Editing a nanobody against a cAMP receptor protein

Our target was a cAMP receptor protein from Planctomycetaceae, or possibly one domain of it. The site spanned strands, loops and part of a helix, with several acidic side chains lying beside a hydrophobic patch.

Here is the target: MSTTDEKSETITITESQLAYCSMFASLTPSQRQEFLDLAEVETFTAGETILQEGHETRNLWIIFEGECEVLKSTGDDEQQRLASLEQGAVFGEMSFFNPAPHSATVKAVTDVTVLRMSRERYSELEISGLRPAHRIAYETAVVMADRLRKMDHWVSGLLADDVHPQKQEEWSEFRAKLYTHWEF

And here is the nanobody we started from: QVQLVESGGSLVQPGGSLRLSCAASGRTFSIRAMGWFRQAPGKEREFVAAINFLFDLLNYADSAKGRFTLSRDNTKNTVYLQMNSLKPDDTAVYYCAAMTRPGRASRLKYYDYWGQGTQVTVSS

Predicted complex (target, then binder):
Amino acid sequence: MSTTDEKSETITITESQLAYCSMFASLTPSQRQEFLDLAEVETFTAGETILQEGHETRNLWIIFEGECEVLKSTGDDEQQRLASLEQGAVFGEMSFFNPAPHSATVKAVTDVTVLRMSRERYSELEISGLRPAHRIAYETAVVMADRLRKMDHWVSGLLADDVHPQKQEEWSEFRAKLYTHWEF
Amino acid sequence: QVQLVESGGSLVQPGGSLRLSCAASGRTFSIRAMGWFRQAPGKEREFVAAINFLFDLLNYADSAKGRFTLSRDNTKNTVYLQMNSLKPDDTAVYYCAAMTRPGRASRLKYYDYWGQGTQVTVSS
Repeated sequence: MSTTDEKSETITITESQLAYCSMFASLTPSQRQEFLDLAEVETFTAGETILQEGHETRNLWIIFEGECEVLKSTGDDEQQRLASLEQGAVFGEMSFFNPAPHSATVKAVTDVTVLRMSRERYSELEISGLRPAHRIAYETAVVMADRLRKMDHWVSGLLADDVHPQKQEEWSEFRAKLYTHWEF
Repeated sequence: QVQLVESGGSLVQPGGSLRLSCAASGRTFSIRAMGWFRQAPGKEREFVAAINFLFDLLNYADSAKGRFTLSRDNTKNTVYLQMNSLKPDDTAVYYCAAMTRPGRASRLKYYDYWGQGTQVTVSS
């Protein structure tokens, strides 16, 4: 019978568990609970796409279990794996705060558990709980700044290996623009 | 190279309580989650409860929620399953398991280390 094939489980994330994520550590328990009341716990099976490159969905995701991969189209119907995302990783933030088509696909490698905040629900938090919304935006900016520094370090390392003087000069000029007036 | 030793299984009456423990040894730094699974005679091994070590994220099967409580002692790499309001349907061999690869702690296929099991019997 169909009831023997049903399997159910309940996954509950508490405000104290949310505090293990650095994005939420500086909030009070009440402020973390406000976020949780507006967010949803979701699961994906291995192989499912969570974010599709080129689509314009606006959600912020936090991985609590499992692994995802970031894939980028190469223009020949091929995809390149750019990164692995594991427990504690946040994704979707670029389009969440600044609407744009997703720059890459995020796909579940294993079964995953995520916490999802939609932009619409986040707007409710901005109205009712300005400090939690402000802190989350601040911590997201910290994450993005850290990623930018890592990218800078990685590119600088590549240019130092098998050095091409023209590429080093171009990178230095790009870095100057990046750090002085945010033009690309 | 993770070893798991369960203890605490016994015979109890319906409505009774038991506390199971599982001690991990070996390369315990690689453990991402520990969980309890159970297998009744003639049935497949099924999920009961698990804890993800990074977030202390607790997962419970619906059959365990409200009655069972999973906790751990980080200093001894030990997890505990407190089972209350036991029913005859809870009769099974209870297995401790450890997950050292990324995965979802409620899914049996992600567990790569298993204990030998401890028998829990609930009978009137």

Structures and outcomes were all computed rather than measured, with each edit judged by how a prediction model rated the interface. I number residues sequentially along each chain, without an antibody numbering scheme.

At the start, the binder's CDR2 loop lay against target Y20, F64 and Q87. CDR3 faced the acidic target residues E9, E65, E67 and D111, and CDR1 reached target E86. A script chose edits to the binder and applied them to the best design so far, which I'll call the template.

1. We began with L57→Q/P102→S, and the modelled interface deteriorated sharply. In the template, L57 of CDR2 rested against target I13, F64 and E65, while P102 of CDR3 met target E67. The edited nanobody could not be placed reliably, so I have no new contacts to describe. A polar glutamine may have suited the hydrophobic patch poorly, or losing proline may have loosened CDR3. We kept the starting design.

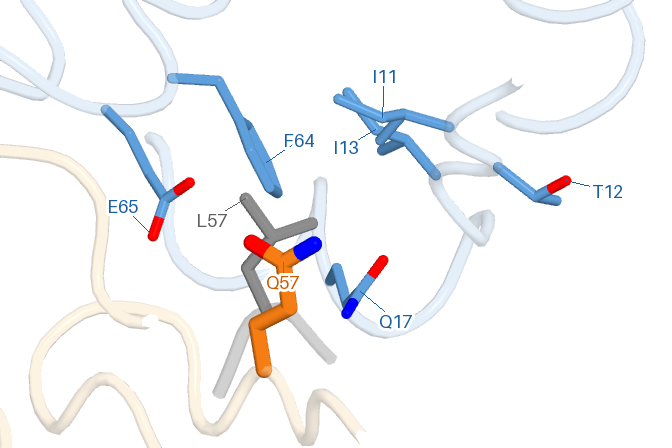
Binder edit L57→Q near target I13, F64 and E65, with the old side chain gray, the new one orange and target residues blue. In every panel, a dashed line is a polar contact in that particular model; the text goes by what most predictions agree on, which may be fewer bonds.

2. With L54→F/N59→Y, both in CDR2, predicted binding was improved. Binder F54 lay against target Q87, as the leucine had. Binder N59 had hydrogen-bonded to target E65; tyrosine did so too, while also bonding to target T113 and packing against I11 and E65. Its longer reach and broad ring offered a plausible explanation, although the edits were not tested separately. This design became the template.

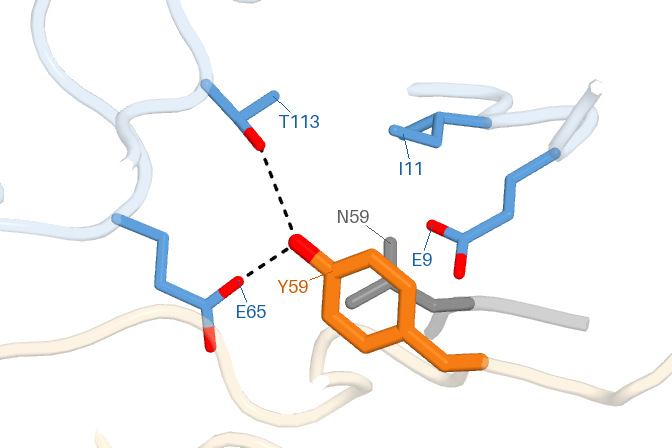
Binder edit N59→Y among target E9, I11, E65 and T113.

3. The design carrying R32→T/Y110→T was expected to be a much weaker binder. R32 in CDR1 had formed a salt bridge with target E86. Y110 in CDR3 had covered target T110 and D111, hydrogen-bonding to the latter. No dependable pose emerged, but a short, neutral threonine probably could not fill either role. Neither edit was kept.

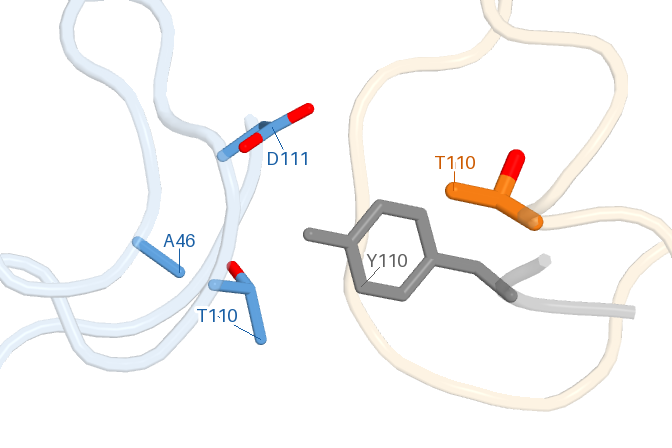
Binder edit Y110→T beside target A46, T110 and D111.

4. Next came P102→R/R104→F in CDR3, and predicted binding was reduced. Binder R102 gained salt bridges with target E67 and E86. At binder position 104, phenylalanine packed along target E65, D111, V112 and T113, but the arginine's salt bridge to target E9 was gone. I suspect that losing this charge in acidic surroundings outweighed the new bridges. The template stood.

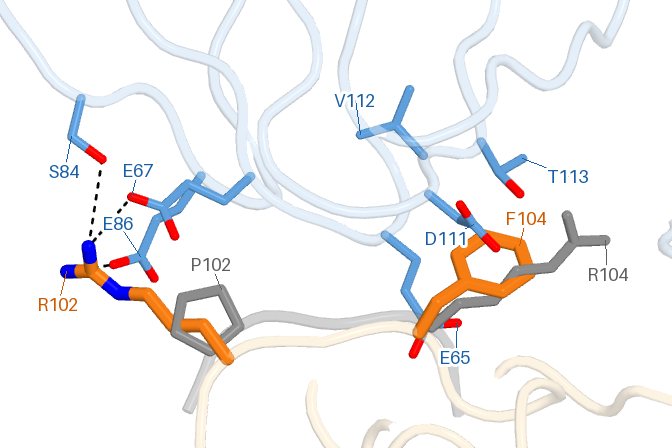
Binder edits P102→R/R104→F with target E65, E67, E86, D111, V112 and T113.

5. After D56→Y/A105→S, the modelled interface improved. Binder position 56, in CDR2, kept its backbone hydrogen bond to target Q17 and traded a hydrogen bond with target Y20 for packing against it. In CDR3, S105 retained alanine's backbone bond to target E65 and added one through its hydroxyl. Either change could have helped, as could shedding a negative charge near an acidic site. Both edits went forward.

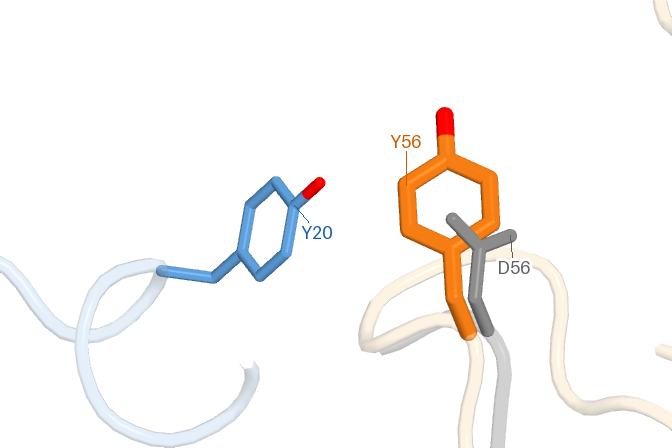
Binder edit D56→Y next to target Y20.

6. F54→L/R107→E gave what was expected to be a weaker binder. Leucine at binder position 54 still touched target Q87. In CDR3, however, R107 had formed a salt bridge with target D111, and glutamate now put a negative charge near target E9 and D111. Repulsion seemed the likeliest cause, though losing the ring may have contributed. We set this design aside.

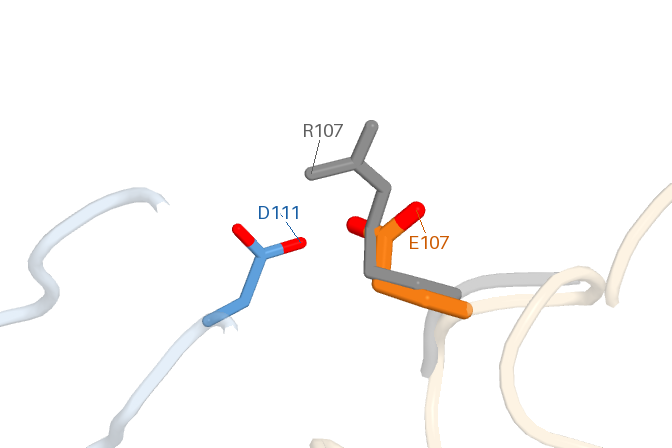
Binder edit R107→E next to target D111.

7. With F54→Q/G103→Y, predicted binding was greatly reduced. Binder F54 had leaned on target Q87, and G103 in CDR3 had shared a backbone hydrogen bond with target G66. The new arrangement was too uncertain to interpret. Glycine permits close approaches and unusual backbone angles, so tyrosine may not have fitted, but glutamine also removed a hydrophobic surface. The template was unchanged.

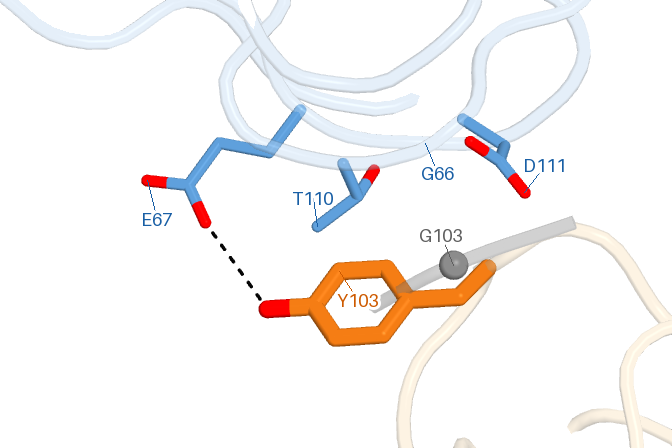
Binder edit G103→Y among target G66, E67, T110 and D111.

8. The CDR3 edits M99→R/P102→Q left predicted binding essentially unchanged. Binder M99 had only grazed target E65, whereas arginine formed a salt bridge with it. Binder Q102 kept proline's contact with target E67 and added hydrogen bonds to target E86 and Q87. Meanwhile, binder R32 lost its bridge to target E86, so gains and losses may have cancelled. These edits were not carried forward.

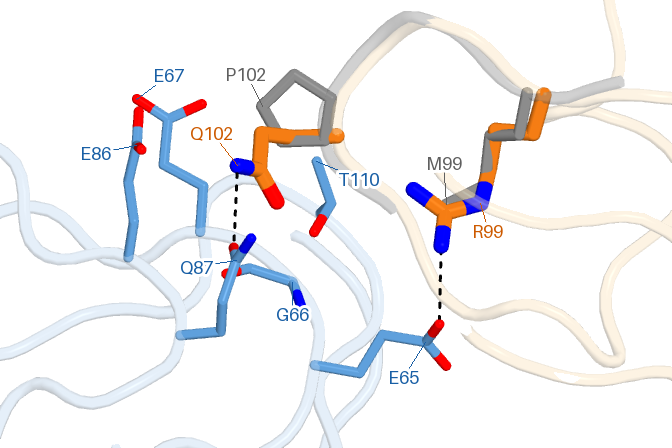
Binder edits M99→R/P102→Q with target E65, E67, E86 and Q87.

9. The design with R32→K/F55→I was expected to be a stronger binder. Lysine in CDR1 hardly reached target E86, giving up arginine's salt bridge. In CDR2, F55 had spread over target Y20, C21, F64, Q87 and G88; isoleucine kept only Y20 and F64. Its neighbour, binder F54, now packed against target F64 and G88, and binder N52 bonded to the backbone of target F64. Perhaps the smaller side chain let the loop settle better. This became our template.

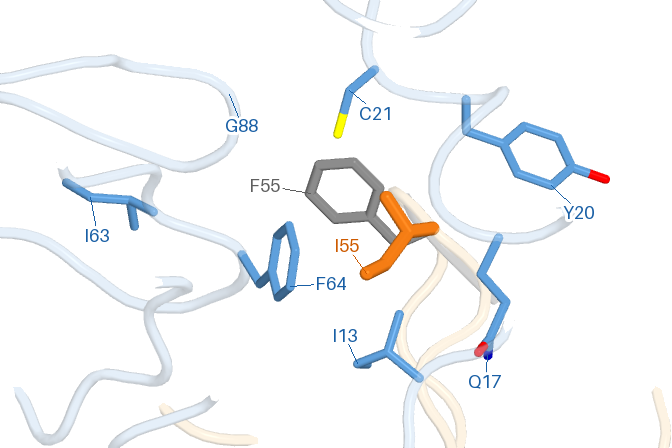
Binder edit F55→I near target Y20, C21, F64 and G88.

10. Then came N52→T/G103→M, and the modelled interface deteriorated badly. N52 in CDR2 had held the backbone of target F64 and touched target E65, while binder G103 just brushed target E65, G66, T110 and D111. Without a trustworthy pose, I can only suggest that threonine fell short of that backbone or that methionine crowded CDR3. Both edits were dropped.

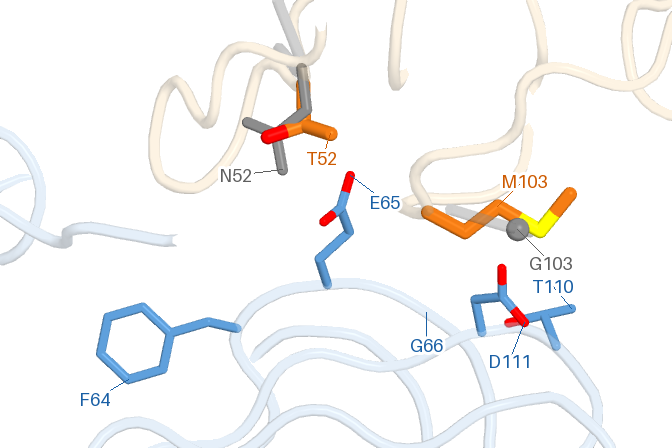
Binder edits N52→T/G103→M with target F64, E65, G66, T110 and D111.

11. For F54→I/Y110→I, predicted binding was severely reduced. Binder F54 had by now been covering target C21, F64, Q87 and G88, and binder Y110 had lain over target T110 and D111. The model found no convincing placement. Isoleucine is hydrophobic but branched, so a flat ring may have mattered at one or both positions. We stayed with the template.

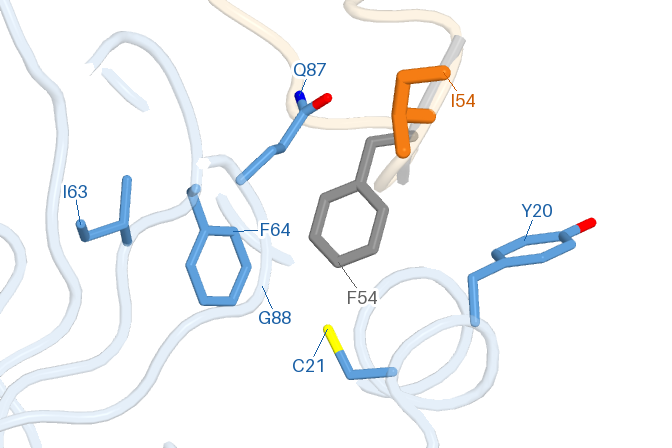
Binder edit F54→I beside target C21, F64, Q87 and G88.

12. Under F54→A/S105→A, the modelled interface deteriorated. Of the ring's target partners, binder A54 retained only Q87, and binder N52 lost its bond to the backbone of target F64. Binder A105 kept its backbone bond to target E65 but had no hydroxyl to offer. Thinner packing and lost hydrogen bonds could each have contributed, and neither edit was retained.

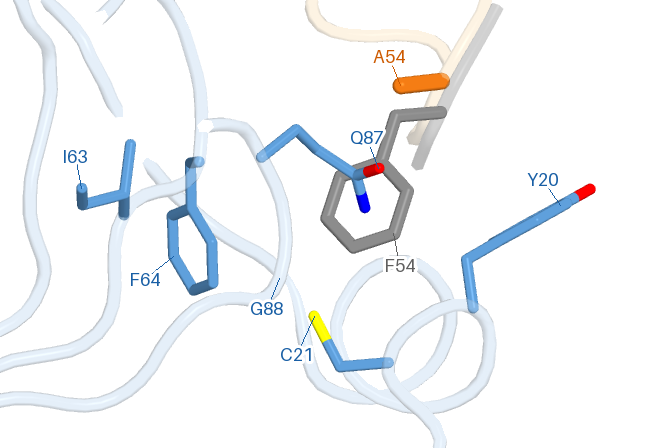
Binder edit F54→A near target Y20, C21, F64, Q87 and G88.

13. Y59→L/S105→L produced what was expected to be a far weaker binder. Both original side chains had hydrogen-bonded to target E65, and the tyrosine had also bonded to target T113. No reliable complex was predicted. Leucine cannot make those bonds, and I infer that surrounding a charged glutamate with hydrocarbon was unfavorable. The template remained.

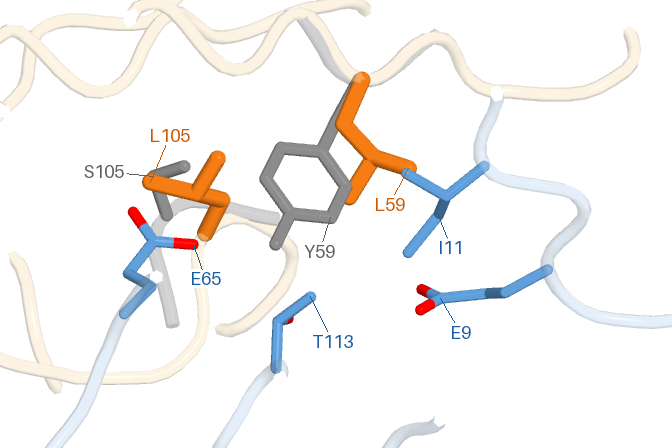
Binder edits Y59→L/S105→L, laid onto the template's pose, with target E9, I11, E65 and T113.

14. Following F54→K/Y59→N, predicted binding was much reduced. Binder K54 met target Q87 but left the rest of the ring's patch. Binder N59 scarcely reached target E65 and lost tyrosine's contacts with target I11 and T113. Binder N52 also released the backbone of target F64, and binder L57 left target I13, suggesting a looser fit across CDR2. We discarded this design.

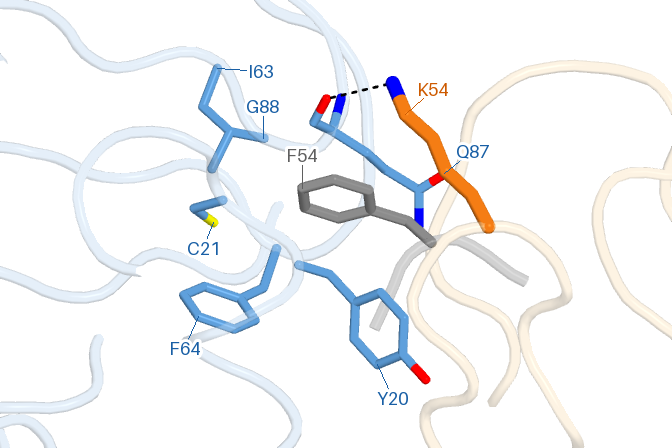
Binder edit F54→K among target C21, F64, Q87 and G88.

15. With P102→R/Y110→R, the modelled interface deteriorated steeply. Binder P102 had rested on target E67 and E86, and binder Y110 on target T110 and D111. The new contacts could not be established. Since R102 had still allowed a pose in design 4, my suspicion falls on losing the tyrosine, although the templates differed. These edits were left behind.

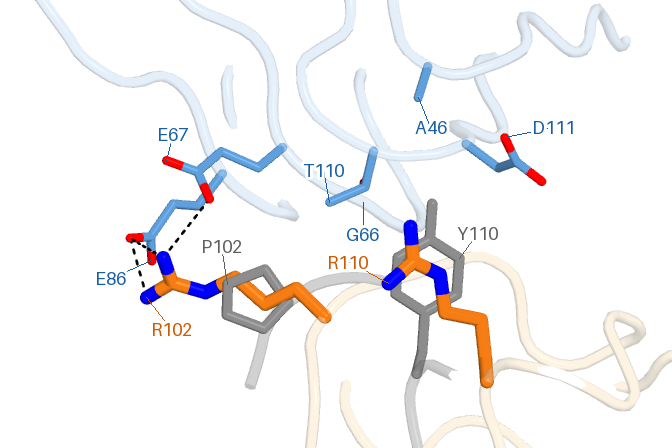
Binder edits P102→R/Y110→R with target E67, E86, T110 and D111.

So the best was design 9, carrying R32→K/L54→F/F55→I/D56→Y/N59→Y/A105→S. Its predicted binding was greatly improved over the start, though confidence in the modelled interface was only moderate.

Here is its sequence: QVQLVESGGSLVQPGGSLRLSCAASGRTFSIKAMGWFRQAPGKEREFVAAINFFIYLLYYADSAKGRFTLSRDNTKNTVYLQMNSLKPDDTAVYYCAAMTRPGRSSRLKYYDYWGQGTQVTVSS

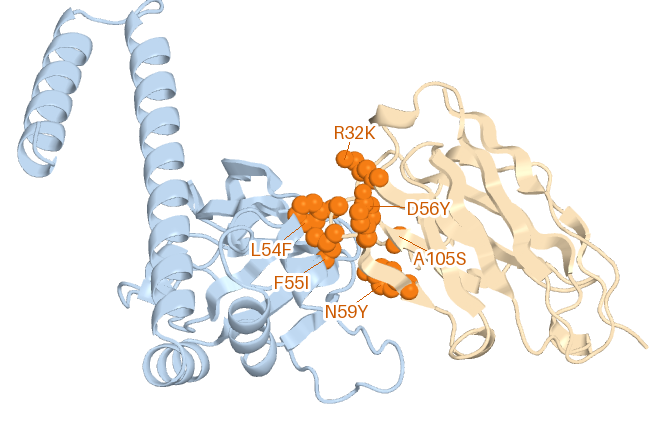
The whole final complex, with the target pale blue, the binder pale orange and side chains that differ from the start as orange spheres.

What, then, does this target want? Because the edits came in pairs, claims about single positions remain inferences. In the binder's CDR2, the predictions favored an aromatic ring at 54 beside a smaller hydrophobic residue at 55, together covering target F64. Tyrosine at 56 lay against target Y20, leucine at 57 against target I13, and asparagine at 52 bonded to the target backbone. Around target E65, the predictions favored hydroxyl groups, from binder Y59 and S105. In CDR3, they favored keeping glycine at 103, tyrosine at 110, and arginines at 104 and 107 facing target E9 and D111.

They argued against removing the rings at binder positions 54, 59 and 110, adding bulk at 103, or putting an acid at 107. And although the site was acidic, no design that introduced an arginine improved predicted binding.